Substitutions in a nanobody designed against the thioredoxin-like protein YdfQ

The surface of YdfQ covered by the binder spanned loops, strands and helices. It included a loop phenylalanine, the small alanine and glycine residues of a nearby helix, and several positively charged arginine and lysine side chains. The binder was a nanobody (VHH) of 122 residues. All structures and binding outcomes described here were computed, and none was measured.

Target sequence: MKEMTGLHSLVSIENFIKQHKFSFIYISRPGCTVCHAVLPQLRIVLDQFPNIKLGHINADDVAEVAGRFSVFTVPVLLLFIDGTEFLREARFVHFEQLEQKLKRVYRLYEGE

Starting binder sequence: EVQLLESGGGEVQPGGSLRLSCAASGFTLSSYIMSWYRQAPGKQREWVSTITDEGRIYYAESVKGRFTISRDNAKNTLYLQMSSLRAEDTAVYYCAKDNEYFDAPPEDRYSWGQGTLVTVKP

The two are predicted to dock like this:
Amino acid sequence: MKEMTGLHSLVSIENFIKQHKFSFIYISRPGCTVCHAVLPQLRIVLDQFPNIKLGHINADDVAEVAGRFSVFTVPVLLLFIDGTEFLREARFVHFEQLEQKLKRVYRLYEGE
Amino acid sequence: EVQLLESGGGEVQPGGSLRLSCAASGFTLSSYIMSWYRQAPGKQREWVSTITDEGRIYYAESVKGRFTISRDNAKNTLYLQMSSLRAEDTAVYYCAKDNEYFDAPPEDRYSWGQGTLVTVKP
């Protein structure tokens, strides 16, 4: 099961994105039933990609994510590659499409 | 067809107030995340405020305490009440509907209105 790093400030989030070639960020809020249902499936998908690092943000703890990442609802899934936002899924997660996109992108950028 | 029509812009003195309106058609406004953005001459478009379909409200730090976002679901209209206006608030203000498309290019993420000009005299 892929390890999930808790990110508790804008500074730690920016450092996480800069430190890893593939940074996948899962954004949730306490009491979000959909978020709880999404997370197990997300971890299964991400286990296929050893070099994708998984981070978690509680949107209630880090209010700055709204303006910084245009995140106004939960769940939100973001993929950053070399510090640039490459993929975004919000509210309604399409896991089959997400997995296909990750497979393509990971293959294209992993050997770089 | 989704259409957004902003109105209510104009010239005001510093410290003045304006209320911007965004009439929406082609969709139910309260079912989507709706935002105000603004763009000053020569600058990139800047996020101002958002109201979600759940009613959660957000403001950029530069406008917090001075601007109030709201909506009237019966009129399918989004509002931005602006007060204590400053010269740096001068911009074209845009209403935006979040399309919530998976993997969309940034230009397709939002449907935009044509904008309404707000000028705060120096």
């Amino acid at each position: 099961m892929k390890e999930m790093t808790g990110l508790h400030s804008l500074v730690s989030i920016e450092n996480f994105i800069k430190q890893h070639k593939f940074s996948f960020i899962y954004i949730s809020r306490p009491g979000c039933t959909v978020c709880h249902a999404v997370l197990p499936q997300l971890r299964i998908v991400l286990d296929q990609f050893p070099n994708i690092k998984l981070g978690h943000i509680n949107a209630d703890d880090v209010a700055e994510v709204a303006g910084r990442f245009s995140v106004f609802t939960v769940p939100v899934l973001l993929l950053f590659i070399d510090g640039t936002e490459f993929l975004r899924e919000a509210r309604f997660v399409h896991f089959e499409q997400l997995e296909q996109k990750l497979k393509r992108v990971y293959r294209l950028y992993e050997g770089e | 067809e989704v259409q957004l029509l902003e109105s209510g812009g104009g010239e005001v003195q510093p410290g003045g107030s304006l209320r911007l309106s965004c009439a929406a058609s082609g969709f139910t406004l309260s079912s989507y995340i709706m935002s105000w953005y603004r763009q000053a001459p020569g600058k990139q478009r800047e996020w101002v405020s958002t109201i979600t379909d759940e009613g959660r409200i957000y403001y950029a730090e530069s406008v917090k305490g001075r601007f109030t976002i709201s909506r009237d679901n019966a009129k399918n209209t989004l509002y931005l009440q602006m007060s204590s206006l400053r010269a740096e608030d001068t911009a074209v203000y845009y209403c935006a509907k979040d399309n919530e498309y998976f993997d969309a290019p940034p230009e397709d993420r939002y449907s935009w209105g044509q904008g309404t000009l707000v000028t705060v005299k120096p």

Residues were numbered sequentially along each chain, without an antibody numbering scheme. In the starting model, binder Ile33 in CDR1, Trp47 in the framework, and Thr50, Thr52 and Tyr58 in CDR2 gathered around target Phe72. Binder Asp53 and Glu100 formed salt bridges with target Arg91, and binder Asp103 paired with target Lys101. Each trial made a single substitution in the baseline, meaning the best design up to that point, and was compared with it.

In trial 1, serine in place of Arg56 in CDR2 left the nanobody a much weaker predicted binder, and it was not kept. The arginine had rested against target Arg29 despite their shared positive charge, whereas the serine variant could not be placed reliably on the target. Packing by the long side chain may have outweighed the repulsion.

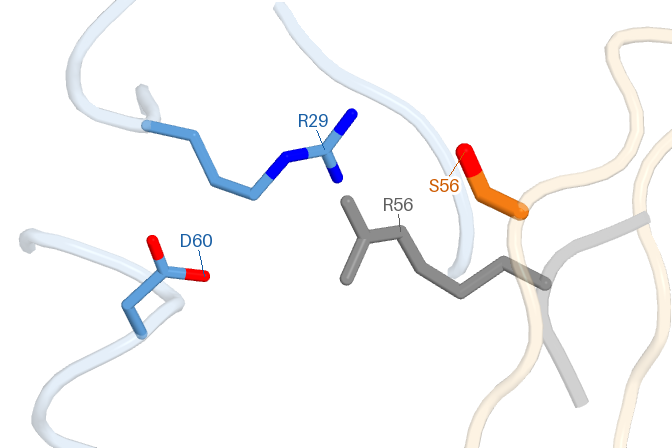
Serine in place of binder Arg56, with the old side chain in gray, the new one in orange, and target Arg29 and Asp60 in blue. In every panel, a dashed line is a polar contact in that particular model; only those that persist from model to model count as bonds in the text.

In trial 2, with phenylalanine in place of Tyr58 in CDR2, the binder's modelled hold on the target was stronger. Tyrosine had hydrogen-bonded to target Arg29 and the backbone of target Phe72. Phenylalanine gave up those bonds but still packed against target Ala66 and Phe72. The ring therefore seemed to be the useful part, and the hydroxyl may not have repaid the cost of leaving water. This variant became the baseline.

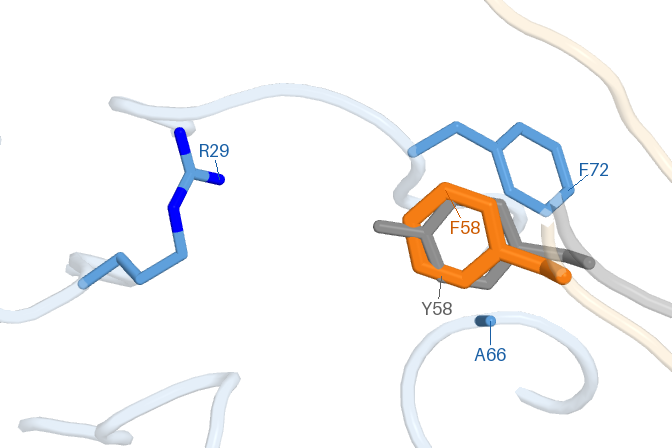
Phenylalanine in place of binder Tyr58, with target Arg29, Ala66 and Phe72.

Trial 3 put tyrosine in place of Glu100 in CDR3, and predicted binding deteriorated sharply. Glutamate had formed a salt bridge with target Arg91, which a neutral ring could not reproduce. The variant had no dependable bound position, suggesting that the charge pair helped to locate the loop. Glu100 was retained.

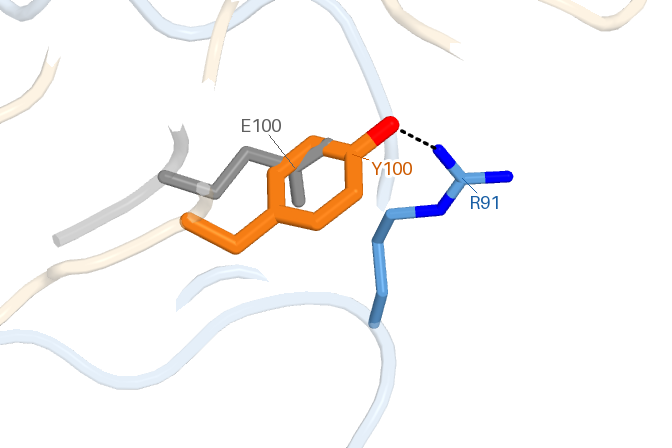
Tyrosine in place of binder Glu100, with target Arg91.

With tyrosine in place of Arg109 in CDR3, the nanobody of trial 4 ended up a far weaker binder in the prediction. Arginine had hydrogen-bonded to the backbone of target Ser70 while lying near the like charge of target Arg88. The variant's placement was uncertain, possibly because a rigid ring could not match the reach and polar tip of arginine. The baseline was unchanged.

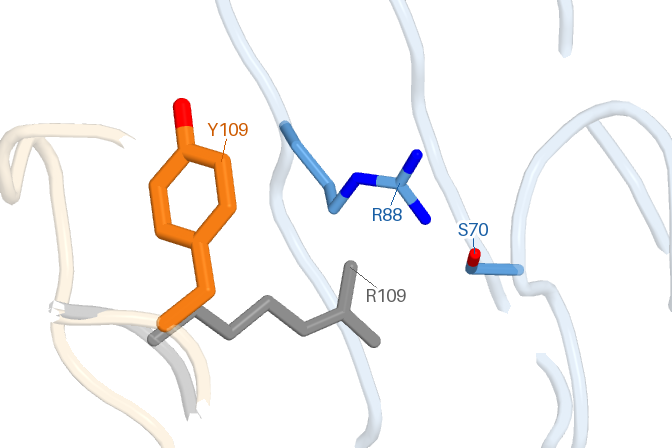
Tyrosine in place of binder Arg109, laid onto the earlier design's pose, with target Ser70 and Arg88.

Given isoleucine in place of Asp103 in CDR3, the variant of trial 5 was expected to fall short of the baseline in binding. The salt bridge with target Lys101 gave way to simple packing against that lysine. Elsewhere, binder Arg109 gained packing against target Ser70, while binder Phe102 lost its contact with target Ala90. Nonpolar contact apparently did not make up for the charge pair, and aspartate stayed.

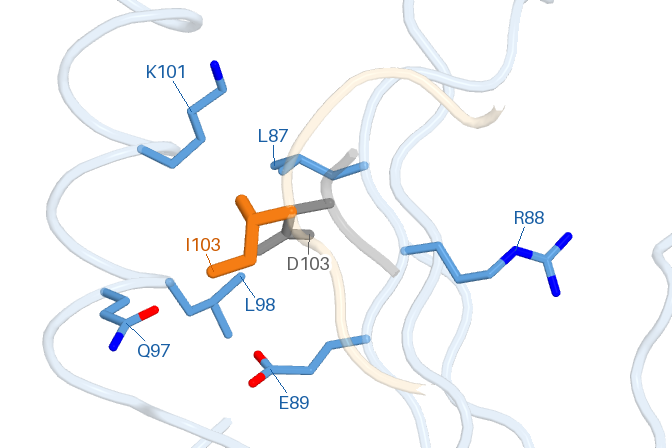
Isoleucine in place of binder Asp103, with the old binder laid onto the new pose near target residues including Glu89 and Lys101.

Methionine in place of Thr50 in CDR2, in trial 6, was predicted to leave the binder much less able to bind. Threonine had sat directly against target Phe72, and the variant yielded no trustworthy complex. The longer side chain probably crowded the space that received the target ring. It was discarded.

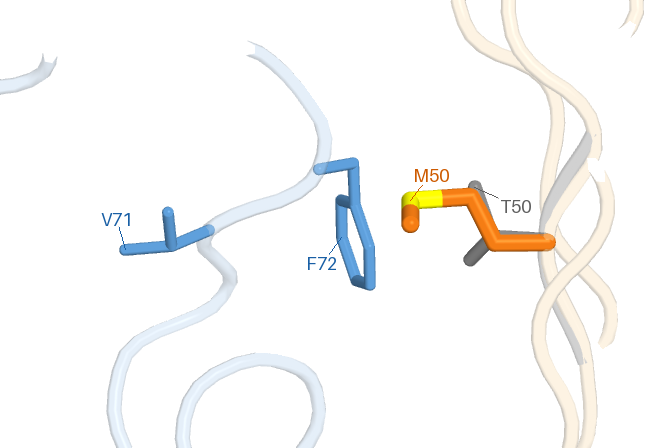
Methionine in place of binder Thr50, laid onto the earlier design's pose, with target Val71 and Phe72.

In trial 7, glutamine in place of Arg109 made the nanobody a much weaker predicted binder and was dropped. Glutamine removed the like charge near target Arg88 and could in principle have donated a hydrogen bond to the target Ser70 backbone, as arginine had. Even so, no binding arrangement was well supported, suggesting that polarity alone did not replace the length or charge of arginine.

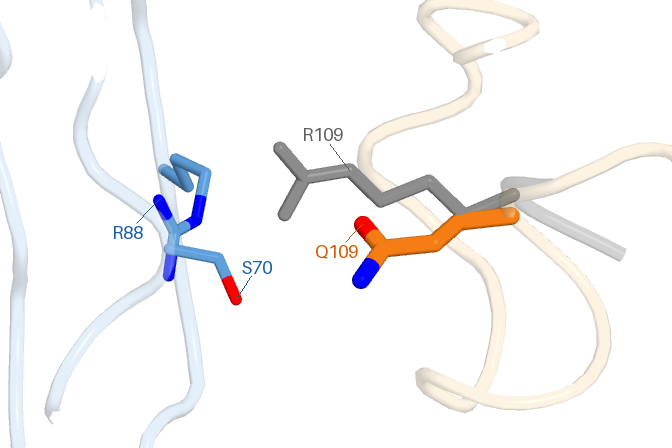
Glutamine in place of binder Arg109, laid onto the earlier design's pose, with target Ser70 and Arg88.

In trial 8, with valine in place of Phe58, the binder's computed hold was far weaker. Phenylalanine had lain against target Ala66 and Phe72, but valine only grazed Ala66. Hydrophobic character alone appeared insufficient without the reach and broad face of an aromatic ring, and Phe58 remained.

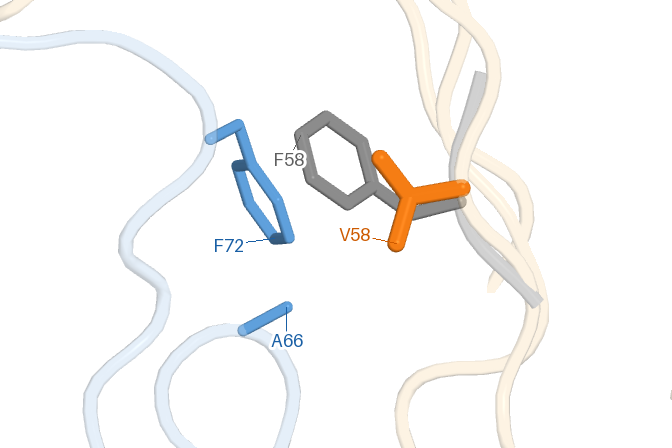
Valine in place of binder Phe58, with target Ala66 and Phe72.

After trial 9 put arginine in place of Ser35 in CDR1, modelled binding deteriorated greatly. Serine had made only glancing contact with target Phe72, and the arginine variant could not be positioned with confidence. A large, charged side chain was probably hard to accommodate so near the nonpolar ring. Serine was kept.

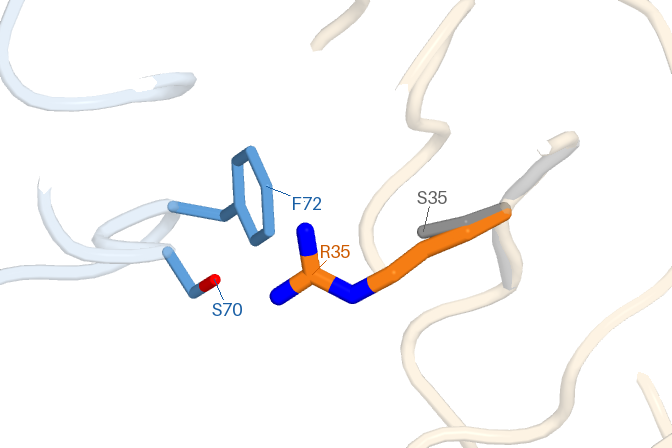
Arginine in place of binder Ser35, laid onto the earlier design's pose, with target Ser70 and Phe72.

With tyrosine in place of Asp103, the nanobody of trial 10 came out as a weaker predicted binder and was set aside. Like isoleucine, tyrosine leaned against target Lys101 without a salt bridge, and binder Phe102 again lost its packing against target Ala90. The agreement between such different side chains pointed to the missing negative charge as the likely cause.

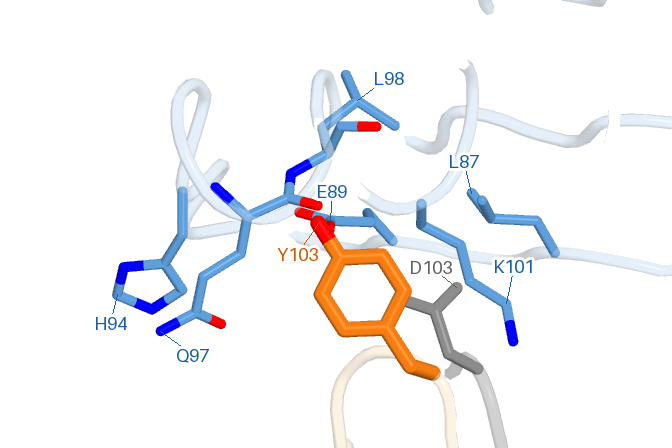
Tyrosine in place of binder Asp103, with the old binder laid onto the new pose near target residues including Leu87, Glu89 and Lys101.

Given asparagine in place of Tyr101 in CDR3, the variant of trial 11 was expected to surpass the baseline in binding. Neither residue touched the target consistently, and binder Arg109 lost its hydrogen bond to the target Ser70 backbone. The contacts did not explain the gain. Asn101 joined Phe58 in the new baseline.

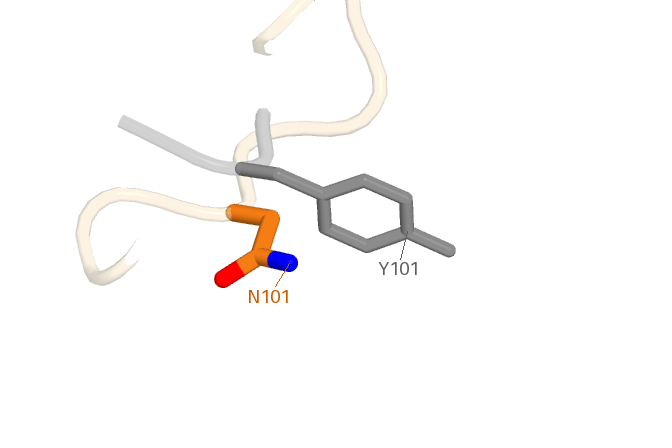
Asparagine in place of binder Tyr101, with no target residue close enough to be drawn.

Glutamate in place of Phe102 in CDR3, in trial 12, was predicted to leave the binder far less able to bind. In the baseline, the ring had packed against Arg88 and Ala90 on a target strand. Although glutamate might have paired with that arginine, no reliable complex emerged, which suggested that this patch suited a broad nonpolar side chain. Phe102 was retained.

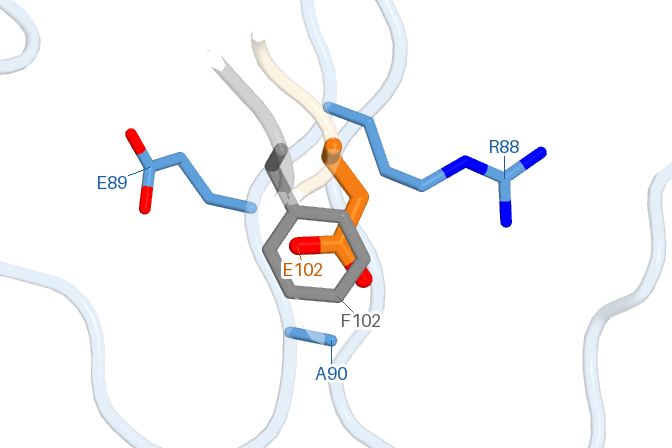
Glutamate in place of binder Phe102, laid onto the earlier design's pose, with target Arg88, Glu89 and Ala90.

In trial 13, tyrosine in place of Asp103, now alongside Asn101, left the nanobody a much weaker predicted binder. This time tyrosine packed against target Leu87 and Lys101 and hydrogen-bonded to target Glu89. These added contacts apparently failed to compensate for the lost salt bridge to Lys101, and the substitution was again rejected.

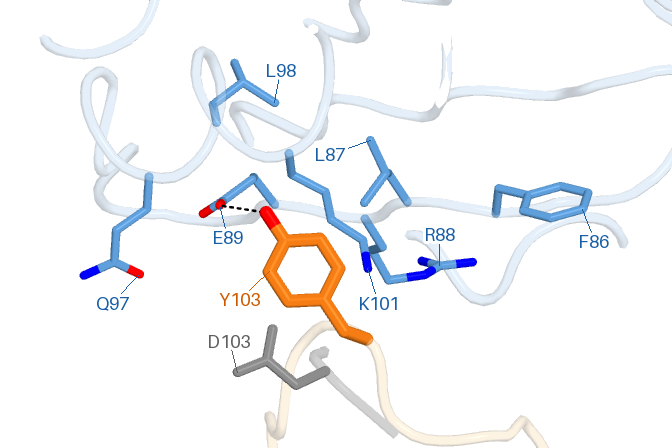
Tyrosine in place of binder Asp103, with target residues including Leu87, Glu89 and Lys101.

In trial 14, with tyrosine in place of Ile33 in CDR1, the binder's modelled hold was much weaker. Isoleucine had only brushed target Phe72, Thr73 and Arg91 in this baseline, yet the larger residue left the bound position unresolved. Light contact did not seem to imply room for an aromatic ring, and isoleucine stayed.

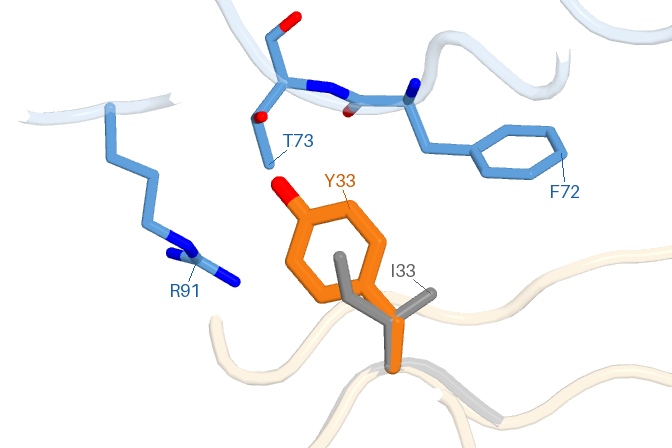
Tyrosine in place of binder Ile33, laid onto the earlier design's pose, with target Phe72, Thr73 and Arg91.

Trial 15 put tyrosine in place of Arg56, and predicted binding deteriorated. The packing against target Arg29 disappeared, and tyrosine found no lasting contact of its own. Together with the serine result, this suggested that arginine supplied a contact that neither a small polar residue nor a bulky ring reproduced. Arg56 was kept.

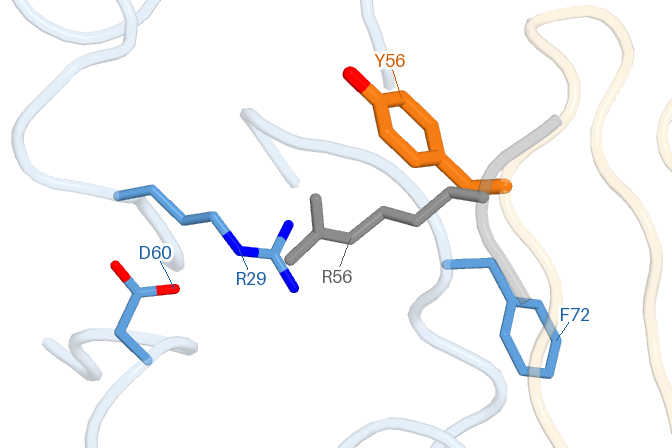
Tyrosine in place of binder Arg56, with target Arg29, Asp60 and Phe72.

With serine in place of Arg109, the nanobody of trial 16 ended up a far weaker predicted binder and was not carried forward. Its position on the target was uncertain. Arginine had no persistent target contact in this baseline, so the contacts did not account for the loss. As with tyrosine and glutamine, an effect on loop shape or longer-range electrostatics was possible.

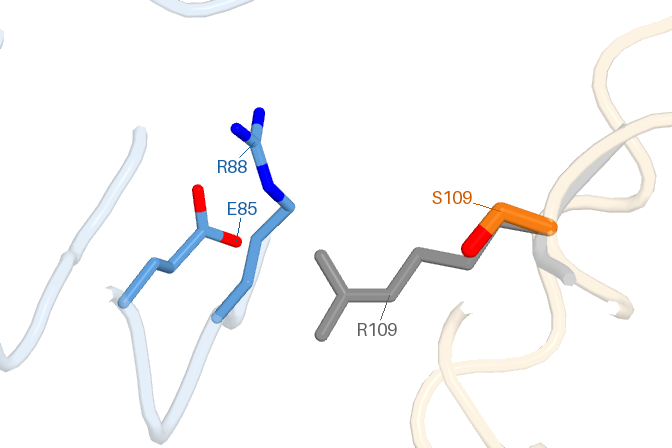
Serine in place of binder Arg109, laid onto the earlier design's pose, with target Glu85 and Arg88.

Given valine in place of Ala104 in CDR3, the variant of trial 17 was expected to bind better than the baseline. Neither side chain made sustained contact with the target, leaving the gain without a direct explanation. Valine, which branches close to the backbone, may have restricted the loop in a useful way. The variant became the baseline.

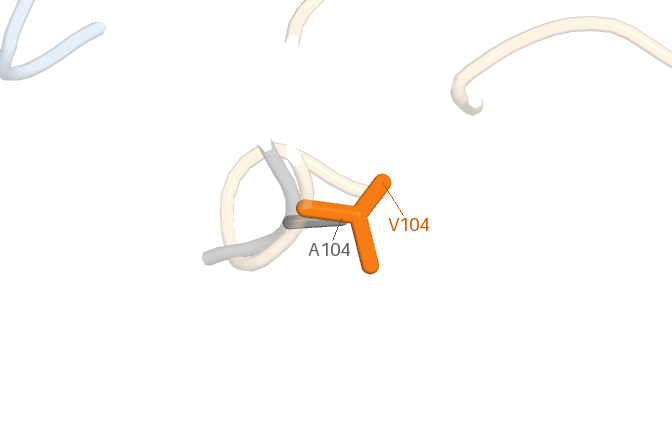
Valine in place of binder Ala104, with no target residue close enough to be drawn.

Valine in place of Thr52 in CDR2, in trial 18, was predicted to leave the binder much less able to bind. Threonine had packed against target Phe72, and the variant had no well-defined bound position. Because these residues are almost the same size, the threonine hydroxyl may have mattered, perhaps by supporting the loop, although the target contacts did not show this. Thr52 was retained.

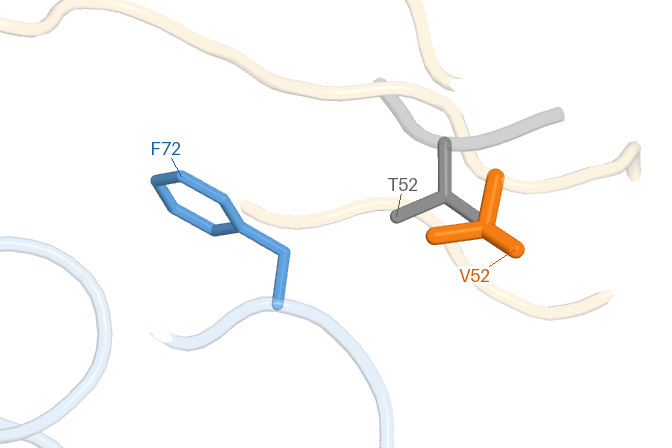
Valine in place of binder Thr52, with target Phe72.

The best design overall was that of trial 17, with phenylalanine in place of Tyr58, asparagine in place of Tyr101 and valine in place of Ala104. It was predicted to bind far better than the starting design, and its interface was modelled with confidence. In that model, binder Arg109 formed a salt bridge with target Glu85 while lying close to target Arg88, offering a possible reason why its neutral replacements had fared poorly.

Final binder sequence: EVQLLESGGGEVQPGGSLRLSCAASGFTLSSYIMSWYRQAPGKQREWVSTITDEGRIFYAESVKGRFTISRDNAKNTLYLQMSSLRAEDTAVYYCAKDNENFDVPPEDRYSWGQGTLVTVKP

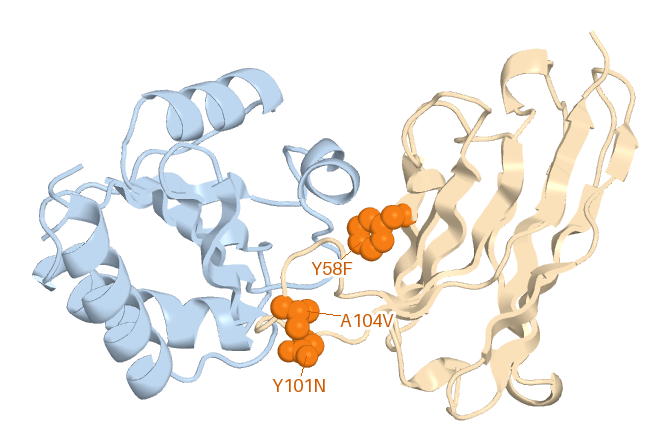
The whole final complex, with the target in pale blue, the binder in pale orange and the side chains that differ from the start as orange spheres.

Taken together, the predictions favored a close fit around target Phe72, supplied by binder Ile33, Trp47, Thr50, Thr52 and Phe58. Binder position 58 did best with an aromatic ring lacking a hydroxyl, and positions 50 and 52 with threonine. They also favored phenylalanine at binder position 102 against target Arg88 and Ala90, and acidic residues facing the target's positive charges: binder Asp53 and Glu100 at target Arg91, and binder Asp103 at target Lys101. Trp47 and Asp53 were never varied, so their roles rested on modelled contacts alone. Arginine was preferred at binder positions 56 and 109, and asparagine at 101 and valine at 104 were favored without steady contact of their own.

The predictions argued against enlarging binder residues 33, 35 or 50 beside target Phe72, putting valine at binder position 52 or 58, or replacing the ring at 102 with an acid. They also disfavored trading a salt bridge for neutral packing, or removing a binder arginine simply because a target arginine lay nearby.